Student: One loop isoleucine of my target, an archaeal Trm112 family protein, touches three side chains of the starting minibinder. What surrounds it?

Target: MNKKMMDMLVCPIDKHFPLEIFEVKSKEESVEEGVLYCTQCSRFYPIIEEIPILLPDDLRDKKQDMDFLKNHQEKLPEKIVKQASPWHL

Starting binder: QQQQQTEEKIKMFVELIIKMLKRALKRRRDPENAARIFLTFFQTAFGKPHSPPDLEKLIKQLLEQLKKDDDDELVDLKDALEEMLEEFLKKLQ

Predicted complex (target, then binder):
């Protein structure tokens, strides 16, 4: 995901703007892995293969999301890893 | 100047929607879920308070990208998505 996109993206659940971004793996302005976070509803949205998974809960993949948090927990803040919606570690 | 930046962002957003749709279809070939995924991403461009996209341009670019895309994963949904986008375009006119 190119970081220039941040000014176009809102939370898919409550339309909050702006989202927060946490980069795990990046190259220049492209985020390959990371998290978009809504401070209003406390949902996290993983960025995987440069694609932000901005989807409602029932279209999310819980196993994939939990594995993502486990793999990156040392690089992500506790409010995401331990407290975020729709699920956390 | 601003028009050029806005058009670049619309192009990036279109590419992102198509990539997300393809990823979702690879994991699950379900037309209803594909339509919901598309609408969810499309609605993120509507909900923005500070930089509303030129919606007509967005819809026309999505239609162009769908026509150009040769990916087998979109073939079954292509006509349905185009029809939905054309309906949205008519409502803007």
């Amino acid at each position: 995901m190119n970081k220039k996109m941040m000014d176009m993206l809102v939370c898919p659940i409550d339309k909050h703007f702006p989202l927060e971004i946490f980069e795990v793996k990046s190259k220049e302005e492209s985020v390959e892995e990371g998290v978009l976070y809504c401070t209003q509803c406390s949902r996290f949205y993983p960025i995987i293969e440069e694609i932000p998974i901005l989807l409602p809960d029932d279209l999310r993949d819980k196993k994939q999301d939990m594995d993502f948090l486990k793999n990156h927990q040392e690089k992500l803040p506790e409010k995401i890893v331990k407290q975020a919606s729709p699920w956390h570690l | 100047q601003q028009q050029q930046q806005t058009e670049e962002k619309i192009k990036m957003f279109v590419e992102l929607i198509i990539k997300m749709l393809k990823r979702a279809l690879k994991r699950r070939r379900d037309p209803e879920n594909a339509a919901r995924i598309f609408l969810t991403f499309f609605q993120t461009a509507f909900g923005k308070p500070h930089s509303p996209p030129d919606l007509e341009k967005l819809i026309k670019q999505l239609l162009e990208q769908l026509k150009k895309d040769d990916d087998d994963e979109l073939v079954d949904l292509k006509d349905a998505l185009e029809e939905m986008l054309e309906e949205f375009l008519k409502k803007l006119q």

Tutor: That is I51, in a largely hydrophobic target stretch running to P56, followed by the acidic D58 and D61. Nearby lies another oily patch, including M5, M8, L9 and V10. The binder meets both with helices 1 and 2 and the loop after them. All structures and binding outcomes here are computed, and none is measured.

Student: I claim that F13M+R23Y+N33Y and the starting binder bind about equally. True or false?

Tutor: False; this candidate is predicted to bind better and becomes the running best. In helix 1, Y23 keeps the arginine's contacts with target I51, I53 and Q64, while M13 retains target M5 but gives up M8 and L9. In helix 2, Y33 still lies against target L59 and adds a hydrogen bond to its backbone. That bond may help, but no single change can take the credit.

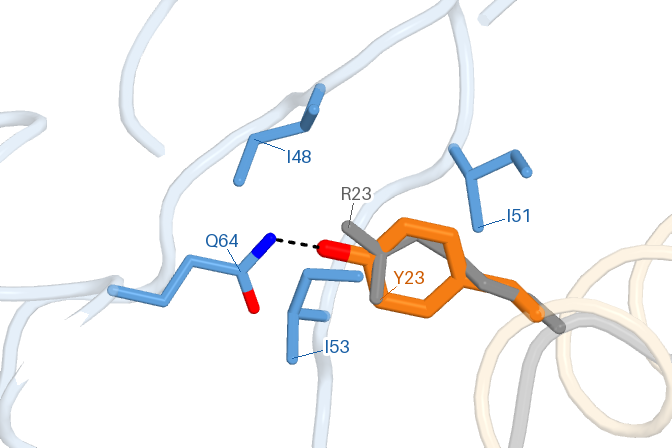
R23Y near target I48, I51, I53 and Q64, with the old side chain gray, the new one orange and target residues blue. The close-ups each come from a single predicted structure, whose polar contacts are dashed; the text counts only contacts that most of the models share.

Student: Is T44I worth synthesizing if I want tighter binding?

Tutor: Likely yes; predicted binding improves, making this the running best. The threonine in helix 2 touches target V10 and P12, and isoleucine adds L9 and L54. Replacing a hydroxyl with a larger hydrocarbon branch probably suits these oily neighbors. The gain comes even though binder Y33 and F46 lose hydrogen bonds to the target's backbone.

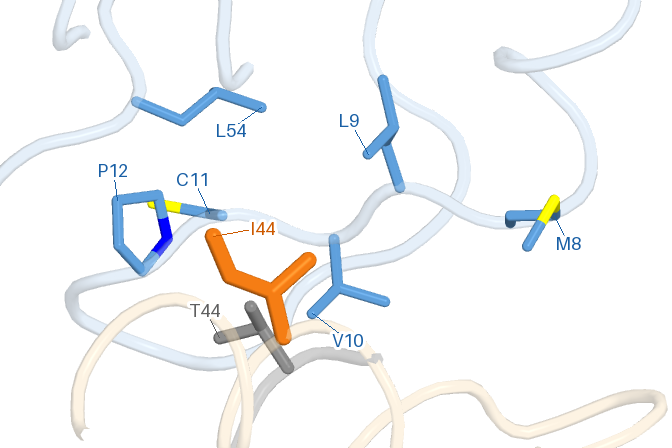
T44I among target M8, L9, V10, C11, P12 and L54.

Student: Any binding penalty from Q43N+L74P?

Tutor: Yes, a predicted penalty, so both are dropped. Q43 in helix 2 only grazes target K15, and the shorter asparagine has no lasting contact. Position 74 in helix 4 is off the interface with either residue. The contacts explain little, though proline may disturb that helix and so the binder's fold.

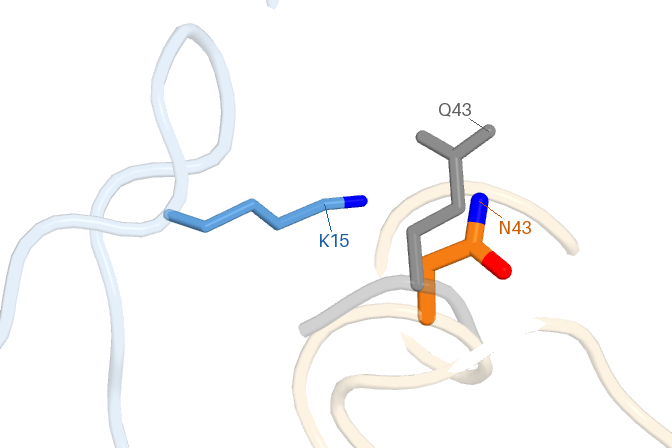
Q43N beside target K15.

Student: Suppose I say T40V+P49L binds about as well as the running best.

Tutor: True, in the prediction, and neither change is kept. In helix 2, V40 holds target P56 but loses the threonine's contact with L55. In the following loop, L49 reaches target M8, where proline makes no stable contact. Gains and losses may cancel, or may all be small.

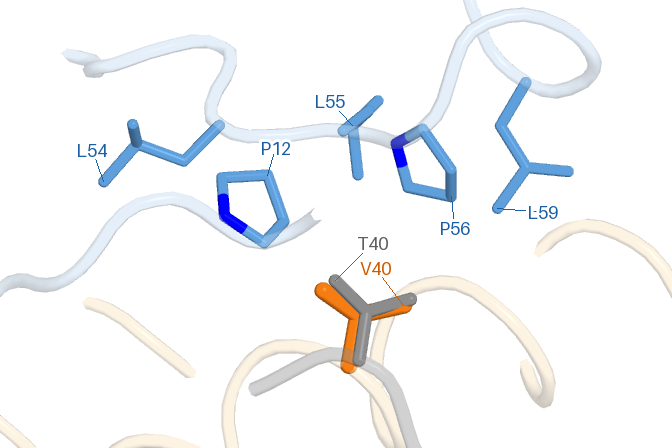
T40V near target P12, L54, L55, P56 and L59.

Student: Would M20L+Y23F be worth making?

Tutor: Probably, since it is predicted to bind better; it becomes the running best. In helix 1, L20 meets the same target residues as methionine: I51, I53 and L55. F23 still covers target I48, E49, I51 and I53, and rests against Q64 instead of hydrogen bonding to it. Binder Y33 regains its bond to target L59, and binder I37 picks up L55. A less flexible leucine or a less polar ring could suit this hydrophobic strip, but their effects aren't separated.

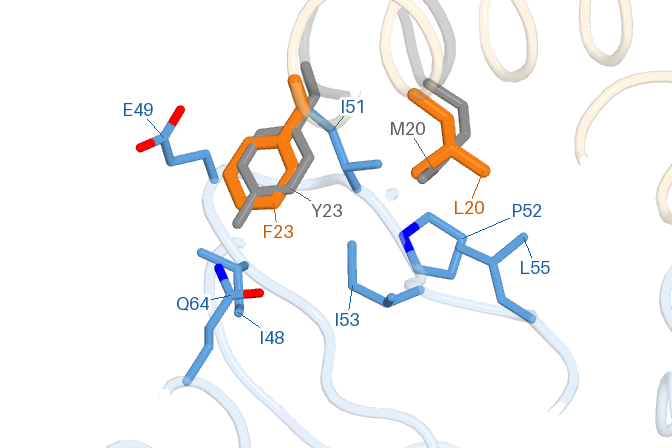
Y23F and M20L with target I48, E49, I51, P52, I53, L55 and Q64.

Student: Does K9L+M12L+T40V cost any binding?

Tutor: It does in the model, so the running best stays. In helix 1, replacing K9 removes a salt bridge to target D7 while keeping contact with M8. L12 retains target N2 and M5 but loses K4 and M8, and V40 again loses target L55. Since T40V appears in an earlier neutral pair, I suspect the helix 1 changes, without proof.

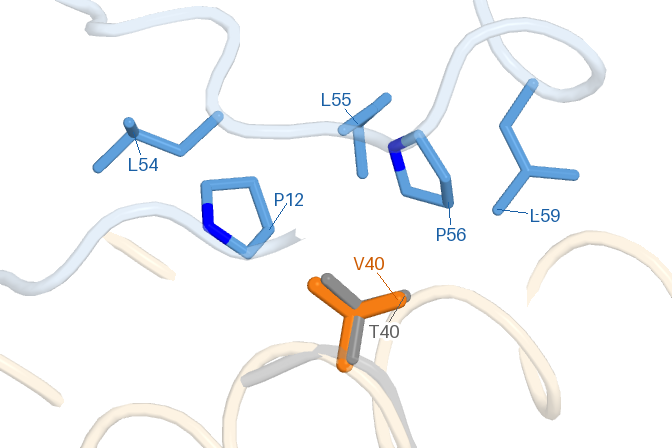
T40V with target P12, L54, L55, P56 and L59.

Student: True or false: L16E+L20R+Y33F and the running best bind about equally.

Tutor: False; predicted binding is far worse, and the candidate is discarded. It has no reliable placement on the target, so its contacts can't be read. In the running best, L16 touches target M5 and P52, and L20 touches I51, I53 and L55. Putting charges against those nonpolar groups is plausibly costly. F33 also lacks the hydroxyl that tyrosine can offer to the backbone of target L59.

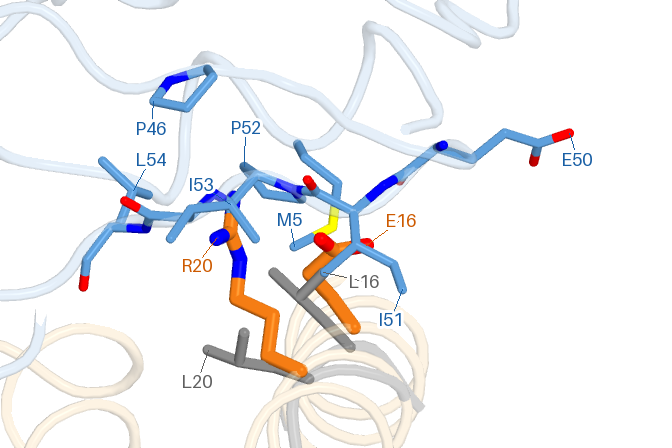
L20R and L16E, with the variant laid onto the earlier design's pose, near target M5, P46, E50, I51, P52, I53 and L54.

Student: Should I synthesize R27E+I37A+I44M for tighter binding?

Tutor: No, it is expected to bind far worse, and nothing carries forward. R27 in helix 1 forms a salt bridge with target D61; glutamate loses it and may be repelled. A37 still touches target L55, but with much less side chain. M44 keeps target V10 and L54 while trading P12 for L9. Any of these could contribute.

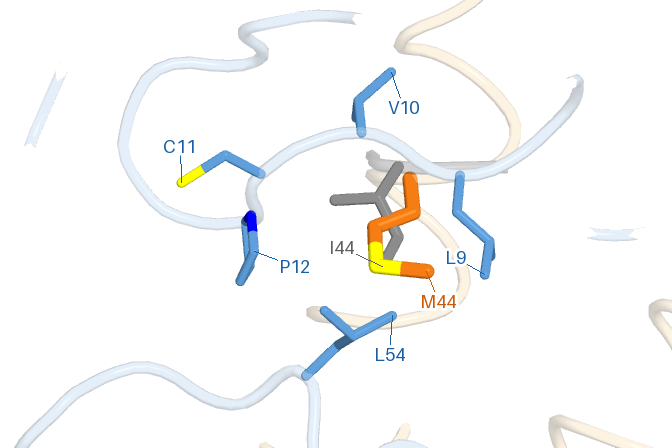
I44M among target L9, V10, C11, P12 and L54.

Student: Is there a penalty for R28S+T40P+F41M?

Tutor: A large predicted one, so it is set aside. Binder loop residue R28 only brushes target D58, and serine loses even that. P40 keeps target P56 but loses L55. F41 lightly touches target P52, L54 and L55, and methionine only L54. These losses look modest, so the cause may be proline distorting helix 2, or the missing ring weakening the binder's own packing.

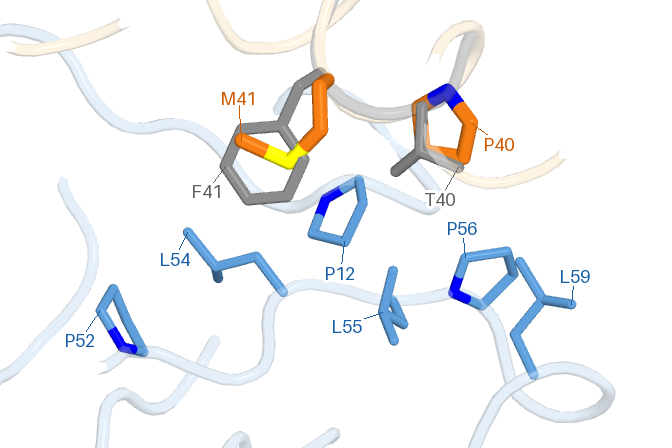
T40P and F41M near target P12, P52, L54, L55, P56 and L59.

Student: My claim is that K19E+R36K+A45V matches the running best.

Tutor: False; it is modelled as binding far worse and isn't kept. E19 in helix 1 still touches target I51, but brings a negative charge near the acidic E49 and E50. K36 in helix 2 keeps target L59 and loses the salt bridge to D58. V45 in the loop loses alanine's faint contact with target M8. Charge repulsion is one possible cause.

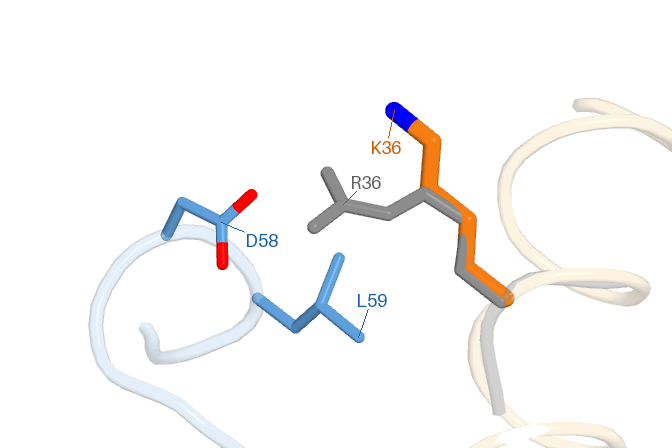
R36K beside target D58 and L59.

Student: Is K9E+K19R+R36K worth synthesizing?

Tutor: Probably not; predicted binding looks unchanged, so the running best stands. Binder E9 and K36 lose the salt bridges to target D7 and D58. R19 keeps target I51 and adds a salt bridge to E50 and a hydrogen bond to the backbone of E49, which may compensate. Because R36K is tolerated here, the previous candidate's drop more likely involves K19E or A45V.

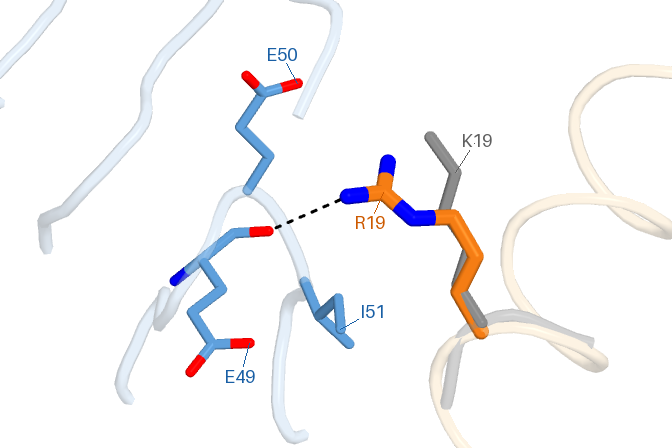
K19R with target E49, E50 and I51.

Student: Does binding suffer with I37L+F46R?

Tutor: Yes, it is predicted to weaken, and both changes are left behind. L37 touches target L55 just as isoleucine does. In the binder loop, F46 makes a backbone hydrogen bond with target M8, which disappears with arginine, and binder I44 loses target V10. The loop may shift, or leucine's different branching may fit less well.

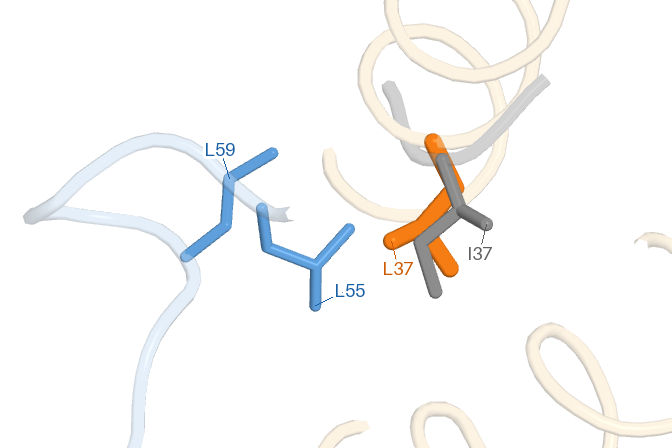
I37L near target L55 and L59.

Student: F23N+F46M binds about the same as the running best: true or false?

Tutor: True, as computed, so the running best is retained. N23 touches only target I51, giving up I48, E49, I53 and Q64, and M46 loses the backbone bond to M8. Meanwhile binder K48 gains target M8 and binder P49 gains F17. Those may compensate, but neither the ring at 23 nor that backbone bond appears indispensable.

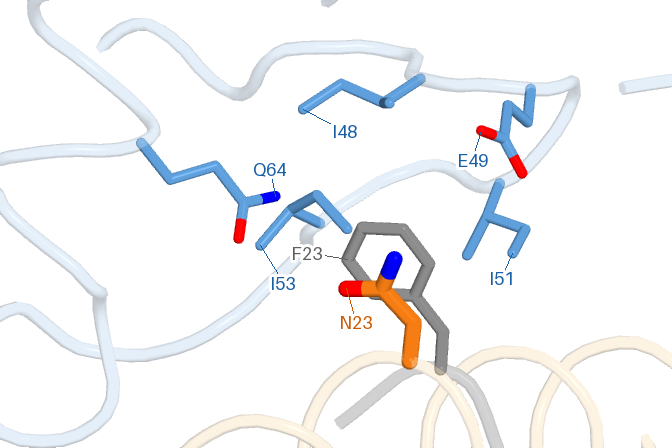
F23N with target I48, E49, I51, I53 and Q64.

Student: Would making R27W+R28F get me a tighter binder?

Tutor: No, predicted binding is far worse, and it goes no further. The model finds no convincing bound arrangement. The arginines pair with target D61 and skim D58, respectively, and bulky neutral rings can't supply that charge. Both candidates that replace R27 fare badly, which suggests it matters, though neither isolates it.

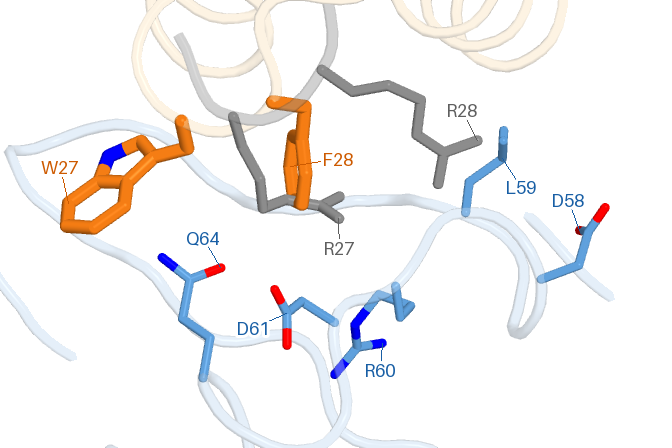
R27W and R28F near target D58, L59, R60, D61 and Q64.

Student: Any penalty from R36Y+F41Q?

Tutor: Yes, a large one in the prediction, so neither is adopted. Y36 loses the salt bridge to target D58 and hardly reaches L59. Q41 gains a hydrogen bond to the backbone of target L54, but puts a polar group in place of a hydrophobic ring. Losing that salt bridge is tolerated in one candidate with lysine, so I suspect the lost positive charge or the lost ring.

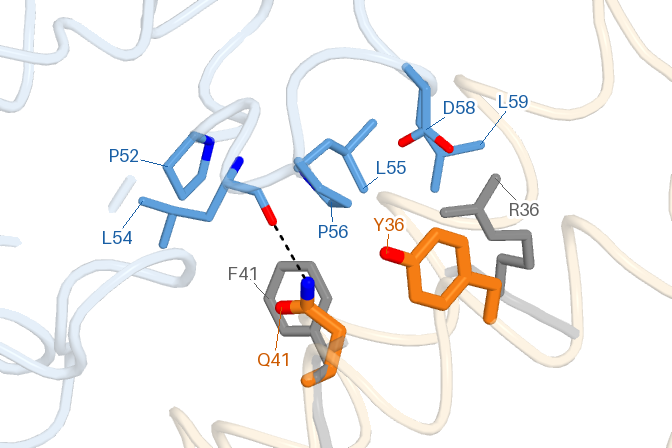
F41Q and R36Y with target P52, L54, L55, P56, D58 and L59.

Student: I claim Y33K leaves binding about the same.

Tutor: False; it is predicted to bind worse, so tyrosine stays. Y33 lies against target L59 and hydrogen bonds to its backbone, whereas lysine scarcely touches it. This lone change suggests that the ring and hydroxyl suit the spot better than a flexible charged chain, despite the target's acidic residues nearby.

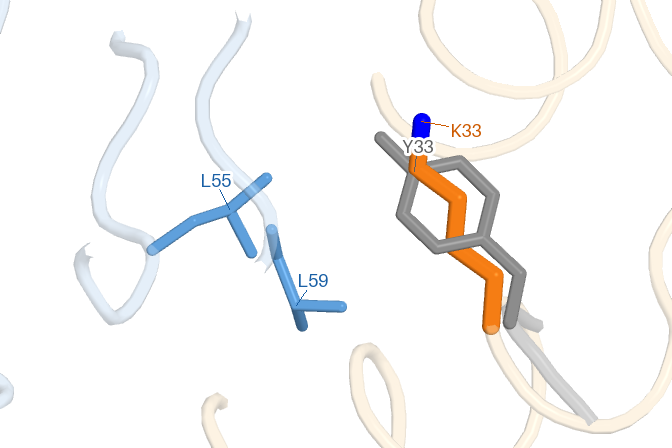
Y33K beside target L55 and L59.

Student: Is I37Q worth making for tighter binding?

Tutor: No, it is predicted to bind far worse and is rejected. Glutamine touches target L59 instead of L55, and over in helix 1, binder F23 loses target I48, E49 and I51. A polar amide probably suits L55 poorly, and the losses on the other helix suggest that the binder's seating shifts.

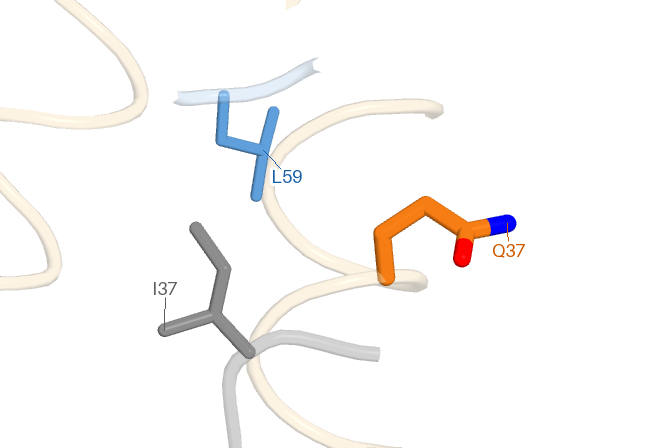
I37Q near target L59, with the old binder laid onto the new pose.

Student: Which design comes out best overall?

Tutor: The one carrying F13M+M20L+R23F+N33Y+T44I relative to the start. It is predicted to bind far better than the starting binder, with a confidently modelled interface.

Final binder: QQQQQTEEKIKMMVELIIKLLKFALKRRRDPEYAARIFLTFFQIAFGKPHSPPDLEKLIKQLLEQLKKDDDDELVDLKDALEEMLEEFLKKLQ

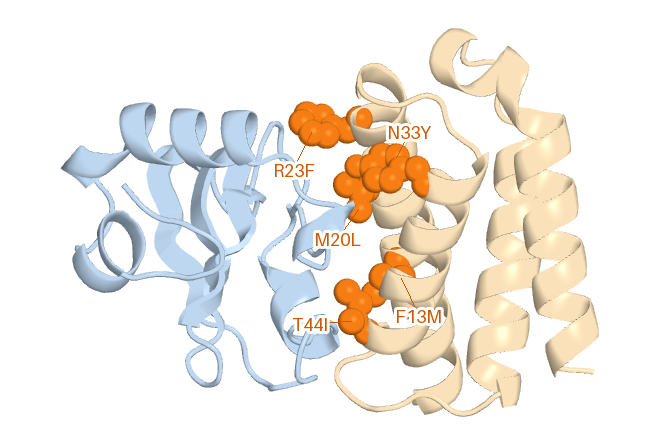
The whole final complex, with the target pale blue, the binder pale orange and side chains that differ from the start as orange spheres.

Student: So what does this target want from a binder?

Tutor: The predictions favor a hydrophobic center. The clearest evidence, from single changes, supports isoleucine at binder position 44 against target V10, P12 and L54, isoleucine at 37 against L55, and tyrosine at 33 against L59 and its backbone. Grouped changes suggest keeping leucines at 16 and 20 against target M5 and the I51 to L55 strip, along with binder M12 and F41. Phenylalanine fits position 23, but that position seems more forgiving.

Around the edge, the predictions lean toward positive residues facing the target's acids: R27 opposite D61, lysine or arginine at 19 near E49 and E50, and arginine or possibly lysine at 36 near D58. They disfavor polar or charged side chains in the hydrophobic center and, less certainly, glutamate at 19 or 27 and proline within the binder's helices.